Side-chain edits in a minibinder against an Acinetobacter acyl-CoA thioesterase

The target was an acyl-CoA thioesterase from an unclassified Acinetobacter.

Target sequence: MTTLTQDLIQLLSVVPKDQGYFLAQSKPLFGDHIFGGQLLAQSIISASYTCTLPLHSLHANFISAGHANQPVLFKVENLRDSHSFSTRQVTAIQHGKPIYMVMLSYMNNEMGME

Starting binder sequence: MNLLSGFGAYELLLAILAAGFSAYLSADPSKGKKERKEAIKEAKEIAKDSKELQKIVEKAEKQVEKQAKEAEEAAKKGKKIKQITLNFLN

This is the structural model for those sequences.
């Protein structure tokens, strides 16, 4: 049984807040700084509350080191919705500053399979 | 348990893959490699009953191996990779 996978499953519990924000816990998996994989996982889950299309791809940017003993606020911004494509931008915030950003692209899989 | 009832298997699989595959890009490559292998094993177990999910896991694995090689080459030139790109569907 993997310790990292169990920790990540527990960290996927994000709490929806008002106006597209989600609050998430941190764990000191690799010392005092947030493991980047935590942010990827939590941002994907946060955005999944806002879009029903399947996730096609993502582009993530790790801006600065986060503190593993502090919660992380995720801001999900709806950049585009159409029948076949959707785009979300998720920003991870600690102490009022961005530490991580990801662009999530969604595509209607039915169209892509034809 | 109740936490997982709010997520589809697809979103959980993507989260585990992204987390496992990003570890070596943002931290110690030797620790990231072990965690990557473990995340792949877990993702394959989740996908065992779905050929569609198996294809997604295989595609993600290939991309991260390619990106890992590129990150290792950049590190030899004294550069850091702070970006990751993952494609899950065609």
């Amino acid at each position: 049984m993997t310790t990292l996978t169990q920790d990540l499953i527990q960290l996927l519990s994000v709490v929806p807040k008002d106006q597209g924000y989600f609050l998430a816990q941190s764990k000191p998996l690799f010392g005092d700084h947030i493991f980047g994989g935590q942010l990827l996982a939590q941002s994907i889950i946060s955005a999944s509350y806002t879009c029903t299309l399947p996730l096609h791809s993502l582009h993530a940017n790790f801006i600065s080191a986060g503190h593993a003993n502090q919660p992380v606020l995720f801001k999900v911004e709806n950049l585009r919705d159409s029948h076949s494509f959707s785009t979300r931008q998720v920003t991870a915030i600690q102490h009022g500053k961005p530490i991580y950003m990801v662009m999530l692209s969604y595509m209607n899989n039915e169209m892509g399979m034809e | 348990m109740n936490l997982l009832s709010g997520f589809g298997a697809y979103e959980l699989l993507l989260a585990i893959l992204a987390a496992g595959f990003s570890a070596y890009l943002s931290a110690d490559p030797s620790k990231g490699k072990k965690e990557r292998k473990e995340a792949i094993k877990e993702a394959k177990e989740i996908a065992k009953d779905s050929k569609e999910l198996q294809k997604i896991v295989e595609k993600a694995e290939k991309q991260v191996e390619k990106q890992a090689k590129e990150a290792e080459e950049a590190a030899k030139k004294g550069k850091k990779i702070k970006q990751i790109t993952l494609n899950f569907l065609n």

All structures and effects on binding described here were predicted by computation, and none was measured in a laboratory.

The first round made Lys82→Arg and Phe88→Trp in the binder. Lys82 shared a backbone hydrogen bond with target Phe62, while Phe88 lay against target Leu55 through Leu58 and bonded to the His56 backbone. The pair was expected to hurt, so the starting design remained the baseline. Arg82 kept its bond, but Trp88 only grazed His56 and the binder shifted, suggesting that the larger ring fitted poorly.

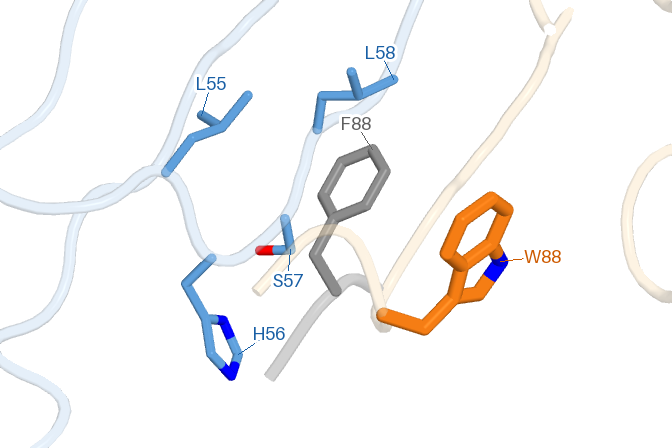
Binder Phe88→Trp beside target Leu55 through Leu58, with the old side chain gray, the new one orange and target residues blue. Only one of the repeated predictions is pictured each time, with dashes for its possible hydrogen bonds; the description keeps to bonds found in a majority of the models.

Round two combined Ala23→Leu, Lys82→Met and Phe88→Met. Ala23, in the binder's first helix, touched target Phe35, and the other two made the contacts just described. These edits were expected to hurt and were dropped. Leu23 added target Phe30 and Met82 leaned on target Phe62, but Met88 lost target Ser57 and Leu58. A flexible chain may have replaced the flat ring poorly.

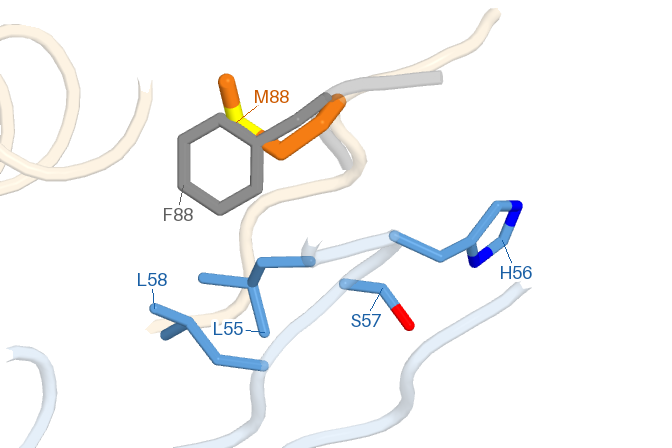
Binder Phe88→Met with target Leu55, His56, Ser57 and Leu58.

In round three, Thr85→Asp changed a strand residue that touched and hydrogen-bonded to target His59, and Asn90→Tyr changed the terminal residue, whose backbone bonded to target His56. The combination was expected to hurt greatly and was discarded. The variant could not be placed reliably on the target, leaving no contacts to explain the loss, although aspartate generally suits strands less well than threonine.

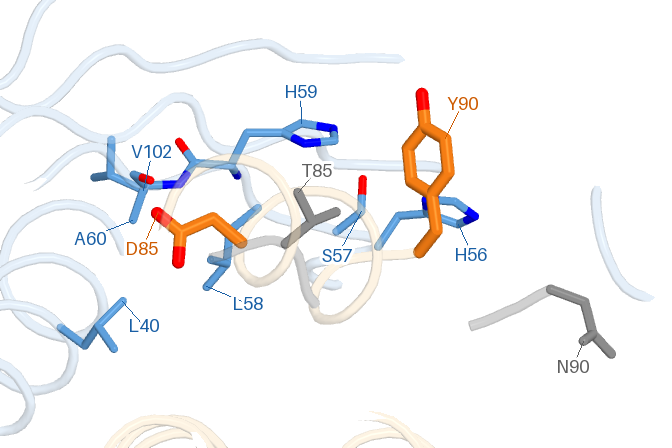
Binder Asn90→Tyr and Thr85→Asp, laid onto the earlier pose, near target Leu40, His56 through Ala60, and Val102.

Round four tried Lys31→Arg, Gln83→Ala and Leu86→Lys. Lys31 had no steady partner, while in the binder's strand Gln83 touched target Asn61 and Leu86 met target Leu58 through packing and backbone pairing. Together they were expected to hurt badly, and the baseline stood. No dependable bound arrangement emerged. Placing charged lysine against hydrophobic Leu58 was a plausible cause, though not an isolated one.

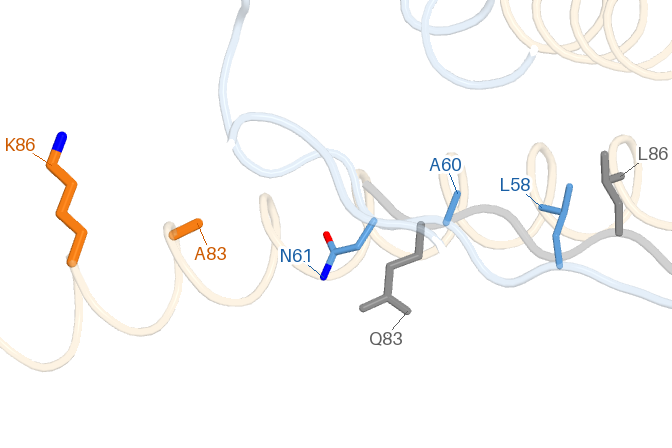
Binder Leu86→Lys and Gln83→Ala, laid onto the earlier pose, with target Leu58, Ala60 and Asn61.

Tyr10→Phe and Lys31→Leu followed in round five. Tyr10, in the first helix, touched target Pro54 and Leu55 and hydrogen-bonded to the latter's backbone, whereas Lys31 was unengaged. Binding was expected to stay about the same, and neither edit was kept. In a shifted pose, Phe10 lacked that bond but met target Ile44 and Ile45, and Leu31 reached target Phe30. New hydrophobic contacts perhaps offset the losses.

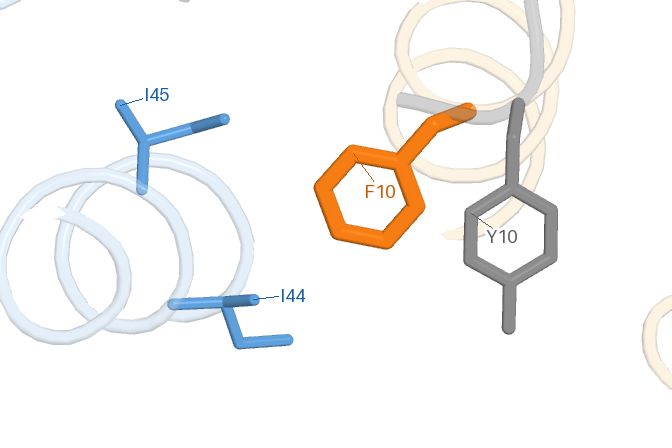
Binder Tyr10→Phe with target Ile44 and Ile45, the old binder laid onto the new pose.

Round six paired Ile16→Leu, at a first-helix position without steady contact, with Glu42→Asp, where the second helix touched target Thr5. This pair was expected to help and became the baseline. Leu16 reached Thr5, while Asp42 touched target Met1 and hydrogen-bonded to target Thr2 and Thr5, including the Thr2 backbone. The shorter acid seemed well placed for the polar groups where the target's helix began, though Leu16 may have contributed.

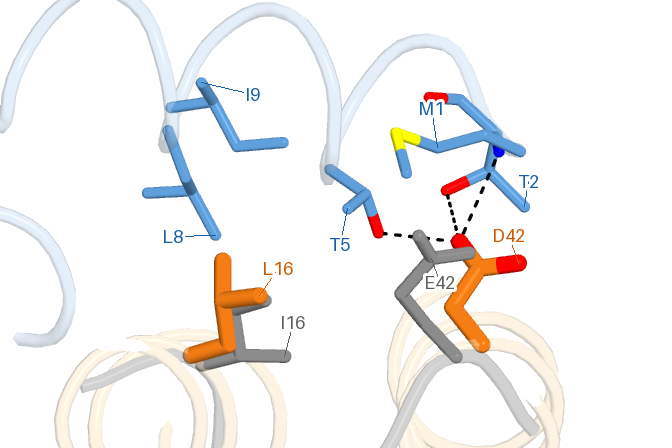
Binder Glu42→Asp and Ile16→Leu with target Met1, Thr2, Thr5, Leu8 and Ile9.

Round seven introduced Glu38→Thr and Asp42→Leu in the second helix, where Glu38 rested against target Thr2 and Asp42 made the bonds just gained. The edits were expected to hurt and were set aside. The binder moved, with Thr38 touching target Leu4 and Leu42 retaining only packing against target Thr5. Leucine's side chain cannot hydrogen-bond, which probably accounted for part of the loss.

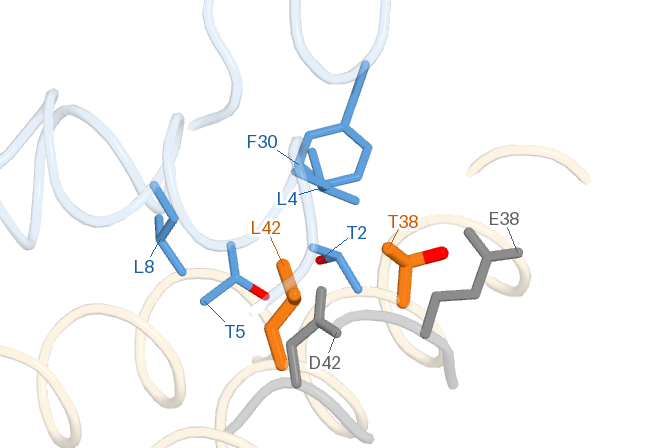
Binder Asp42→Leu and Glu38→Thr with target Thr2, Leu4, Thr5, Leu8 and Phe30, the old binder laid onto the new pose.

Round eight brought Tyr10→Lys, Ala18→Pro and Glu73→Lys. Tyr10 touched target Pro54 and bonded to target Leu55, Ala18 brushed target Gly37, Leu40 and Ile44, and Glu73, in the third helix, had no steady partner. Little change was expected, and the baseline was retained. Neither lysine engaged the target, but Pro18 settled against Leu40 and Ile44, possibly compensating for the missing tyrosine.

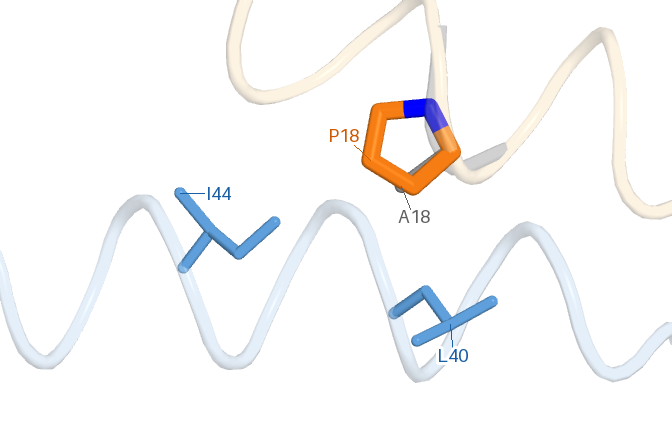
Binder Ala18→Pro with target Leu40 and Ile44.

In round nine, Gly20→Ala altered a first-helix residue that skimmed target Leu8, and Leu86→Ile altered the strand partner of target Leu58. Together they were expected to help, and both were carried forward. Ala20 made no steady contact and Ile86 kept the existing ones, while binder Leu12, Ala19 and Ser22 gained target Ile9, Phe35 and Gly36, respectively. Alanine favors helices and isoleucine favors strands, so the benefit may have come through the binder's own structure.

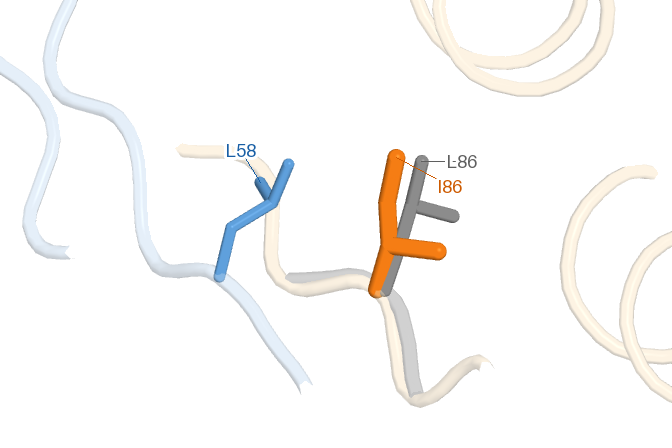
Binder Leu86→Ile with target Leu58.

Round ten tested Ala18→Leu and Phe88→Tyr. Ala18 sat against target Leu40, and Phe88 against target Leu55, His56 and Leu58. The pair was expected to hurt severely and was rejected. The pose changed, leaving Leu18 faintly touching target Gly37 and Tyr88 on Leu55 alone, without the His56 backbone bond. Added bulk at either site could have displaced the binder.

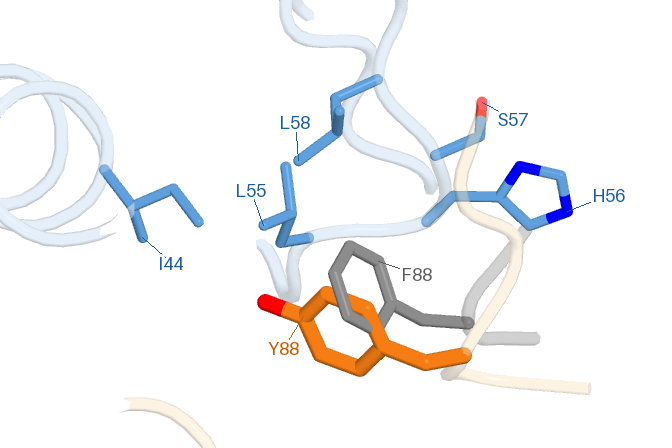
Binder Phe88→Tyr with target Ile44 and Leu55 through Leu58.

Leu14→Ala and Phe88→Ile made up round eleven. Leu14, in the first helix, bridged target Ile44 and Leu55, and Phe88 lay as before. These edits were expected to hurt, leaving the baseline unchanged. Ala14 reached only Ile44, and Ile88 kept the backbone bond but packed only against Leu55. Both smaller side chains probably covered this hydrophobic patch less fully.

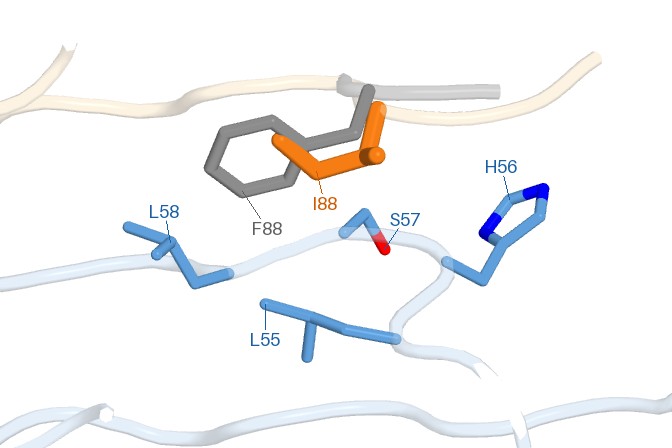
Binder Phe88→Ile with target Leu55, His56, Ser57 and Leu58.

Round twelve made a single edit, Glu38→Ala, where the binder touched target Thr2. It was expected to help and entered the baseline. Ala38 still touched Thr2, so the contacts did not explain the gain. Removing a negative charge one helical turn from binder Asp42 was one possible reason.

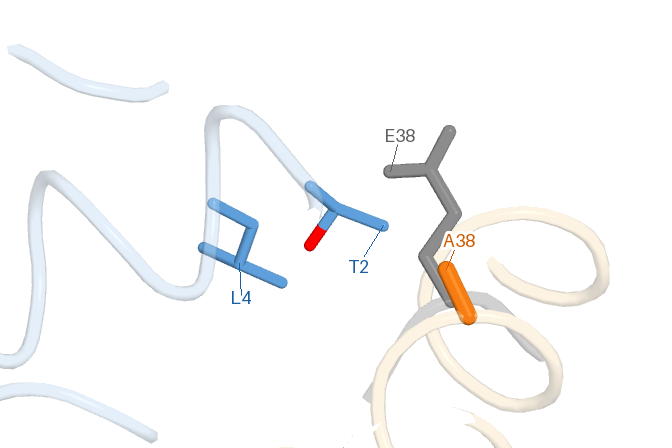
Binder Glu38→Ala with target Thr2 and Leu4.

Round thirteen combined Ser22→Ile and Ala43→Phe. Ser22, in the first helix, touched target Phe35 and Gly36 and hydrogen-bonded to the backbone of target Gly37, while Ala43 had no steady contact. The edits were expected to hurt greatly and were not kept. Ile22 touched both glycines without the bond, Phe43 grazed target Thr5, and the binder shifted. A small polar residue probably suited this close approach better, though Phe43 may also have interfered.

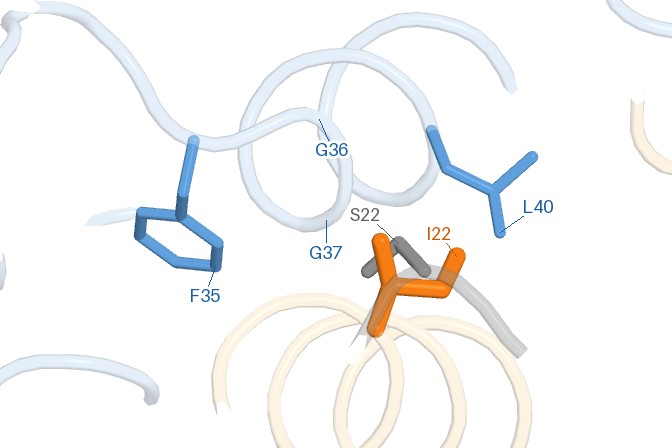
Binder Ser22→Ile with target Phe35, Gly36, Gly37 and Leu40.

In round fourteen, the edits were Glu11→Tyr and Tyr24→Phe in the first helix and Ser26→Val in the following loop. Only Glu11 had a steady partner, target Ile45. The set was expected to help and was adopted. Tyr11 spanned target Ile45 and Ser48, Val26 met target Phe30 and Phe35, and Phe24 remained unengaged. Better coverage of hydrophobic surface was the likely reason, with no single edit separable.

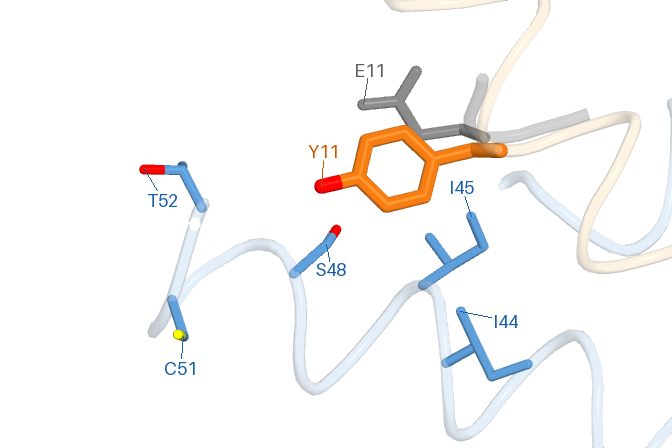
Binder Glu11→Tyr with target Ile44, Ile45, Ser48, Cys51 and Thr52.

Round fifteen joined Val26→Ile, at the contact with target Phe30 and Phe35, to Lys82→Arg, at the backbone bond with target Phe62. The pair was expected to help and became the baseline. Both residues kept their partners, and binder Ile84 gained target Leu40. Isoleucine may have filled the space beside the rings better, although the contacts left this unsettled. Arginine's presence here also pointed to tryptophan as the first round's liability.

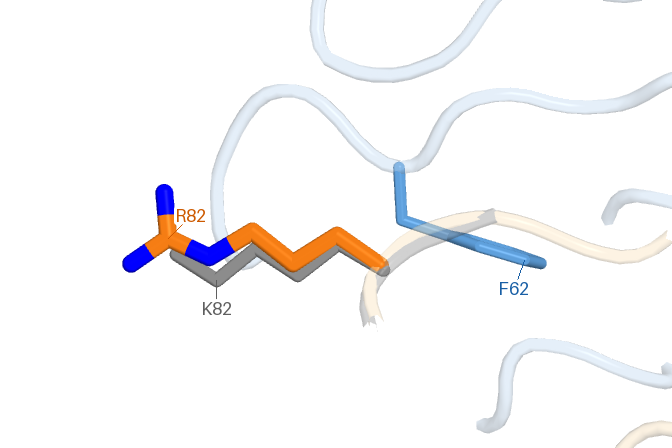
Binder Lys82→Arg with target Phe62.

Round sixteen tried Ala19→Gly and Ser22→Ile. Both old residues touched target Phe35, and Ser22 also met target Gly36 and bonded to target Gly37. This combination was expected to hurt badly and was dropped. Neither new residue held a steady contact, and binder Ile26 lost target Phe30. Glycine may have loosened the helix, while isoleucine again removed serine's hydrogen bond.

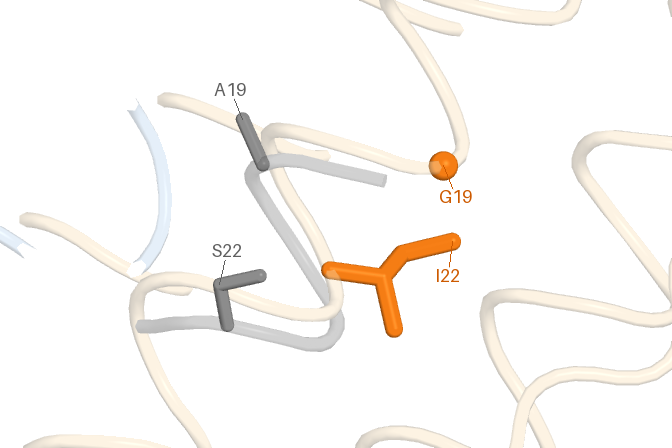
Binder Ser22→Ile and Ala19→Gly, the old binder laid onto the new pose, with no target residue near enough to draw.

The best design came from round fifteen and was predicted to bind far better than the start, with a confidently modelled interface. It carried Glu11→Tyr, Ile16→Leu, Gly20→Ala, Tyr24→Phe, Ser26→Ile, Glu38→Ala, Glu42→Asp, Lys82→Arg and Leu86→Ile.

Final binder sequence: MNLLSGFGAYYLLLALLAAAFSAFLIADPSKGKKERKAAIKDAKEIAKDSKELQKIVEKAEKQVEKQAKEAEEAAKKGKKIRQITINFLN

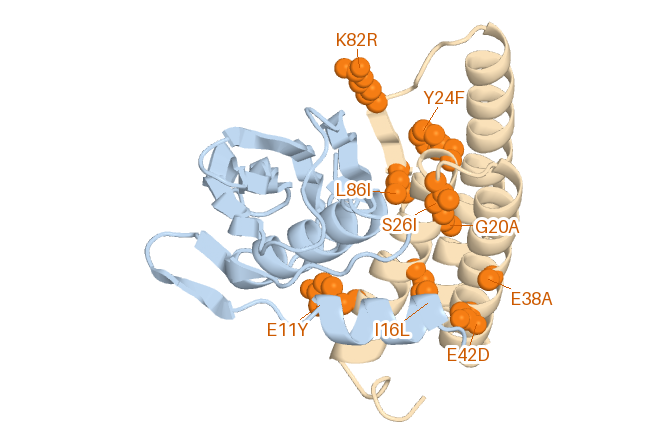
The whole final complex, with the target pale blue, the binder pale orange and side chains differing from the start as orange spheres.

Overall, the predictions favored a binder whose residues 82 to 89 paired with the target backbone from His56 to Phe62, with threonine at 85 for target His59, a branched hydrophobic residue at 86 for target Leu58, and phenylalanine at 88. Along the first helix and its loop, they favored Tyr11 and Leu14 over target Ile44, Ile45 and Leu55, small Ala19 and hydrogen-bonding Ser22 beside target Phe35 to Gly37, and Ile26 against target Phe30 and Phe35. In the second helix, they preferred alanine to glutamate at 38, and aspartate at 42 for bonding to target Thr2 and Thr5.

The predictions disfavored variants that replaced binder Phe88, put charge at 85 or 86, placed leucine at 18, or exchanged the polar groups at 22 or 42 for hydrocarbon. Because those edits always came with others, each remained an inferred risk.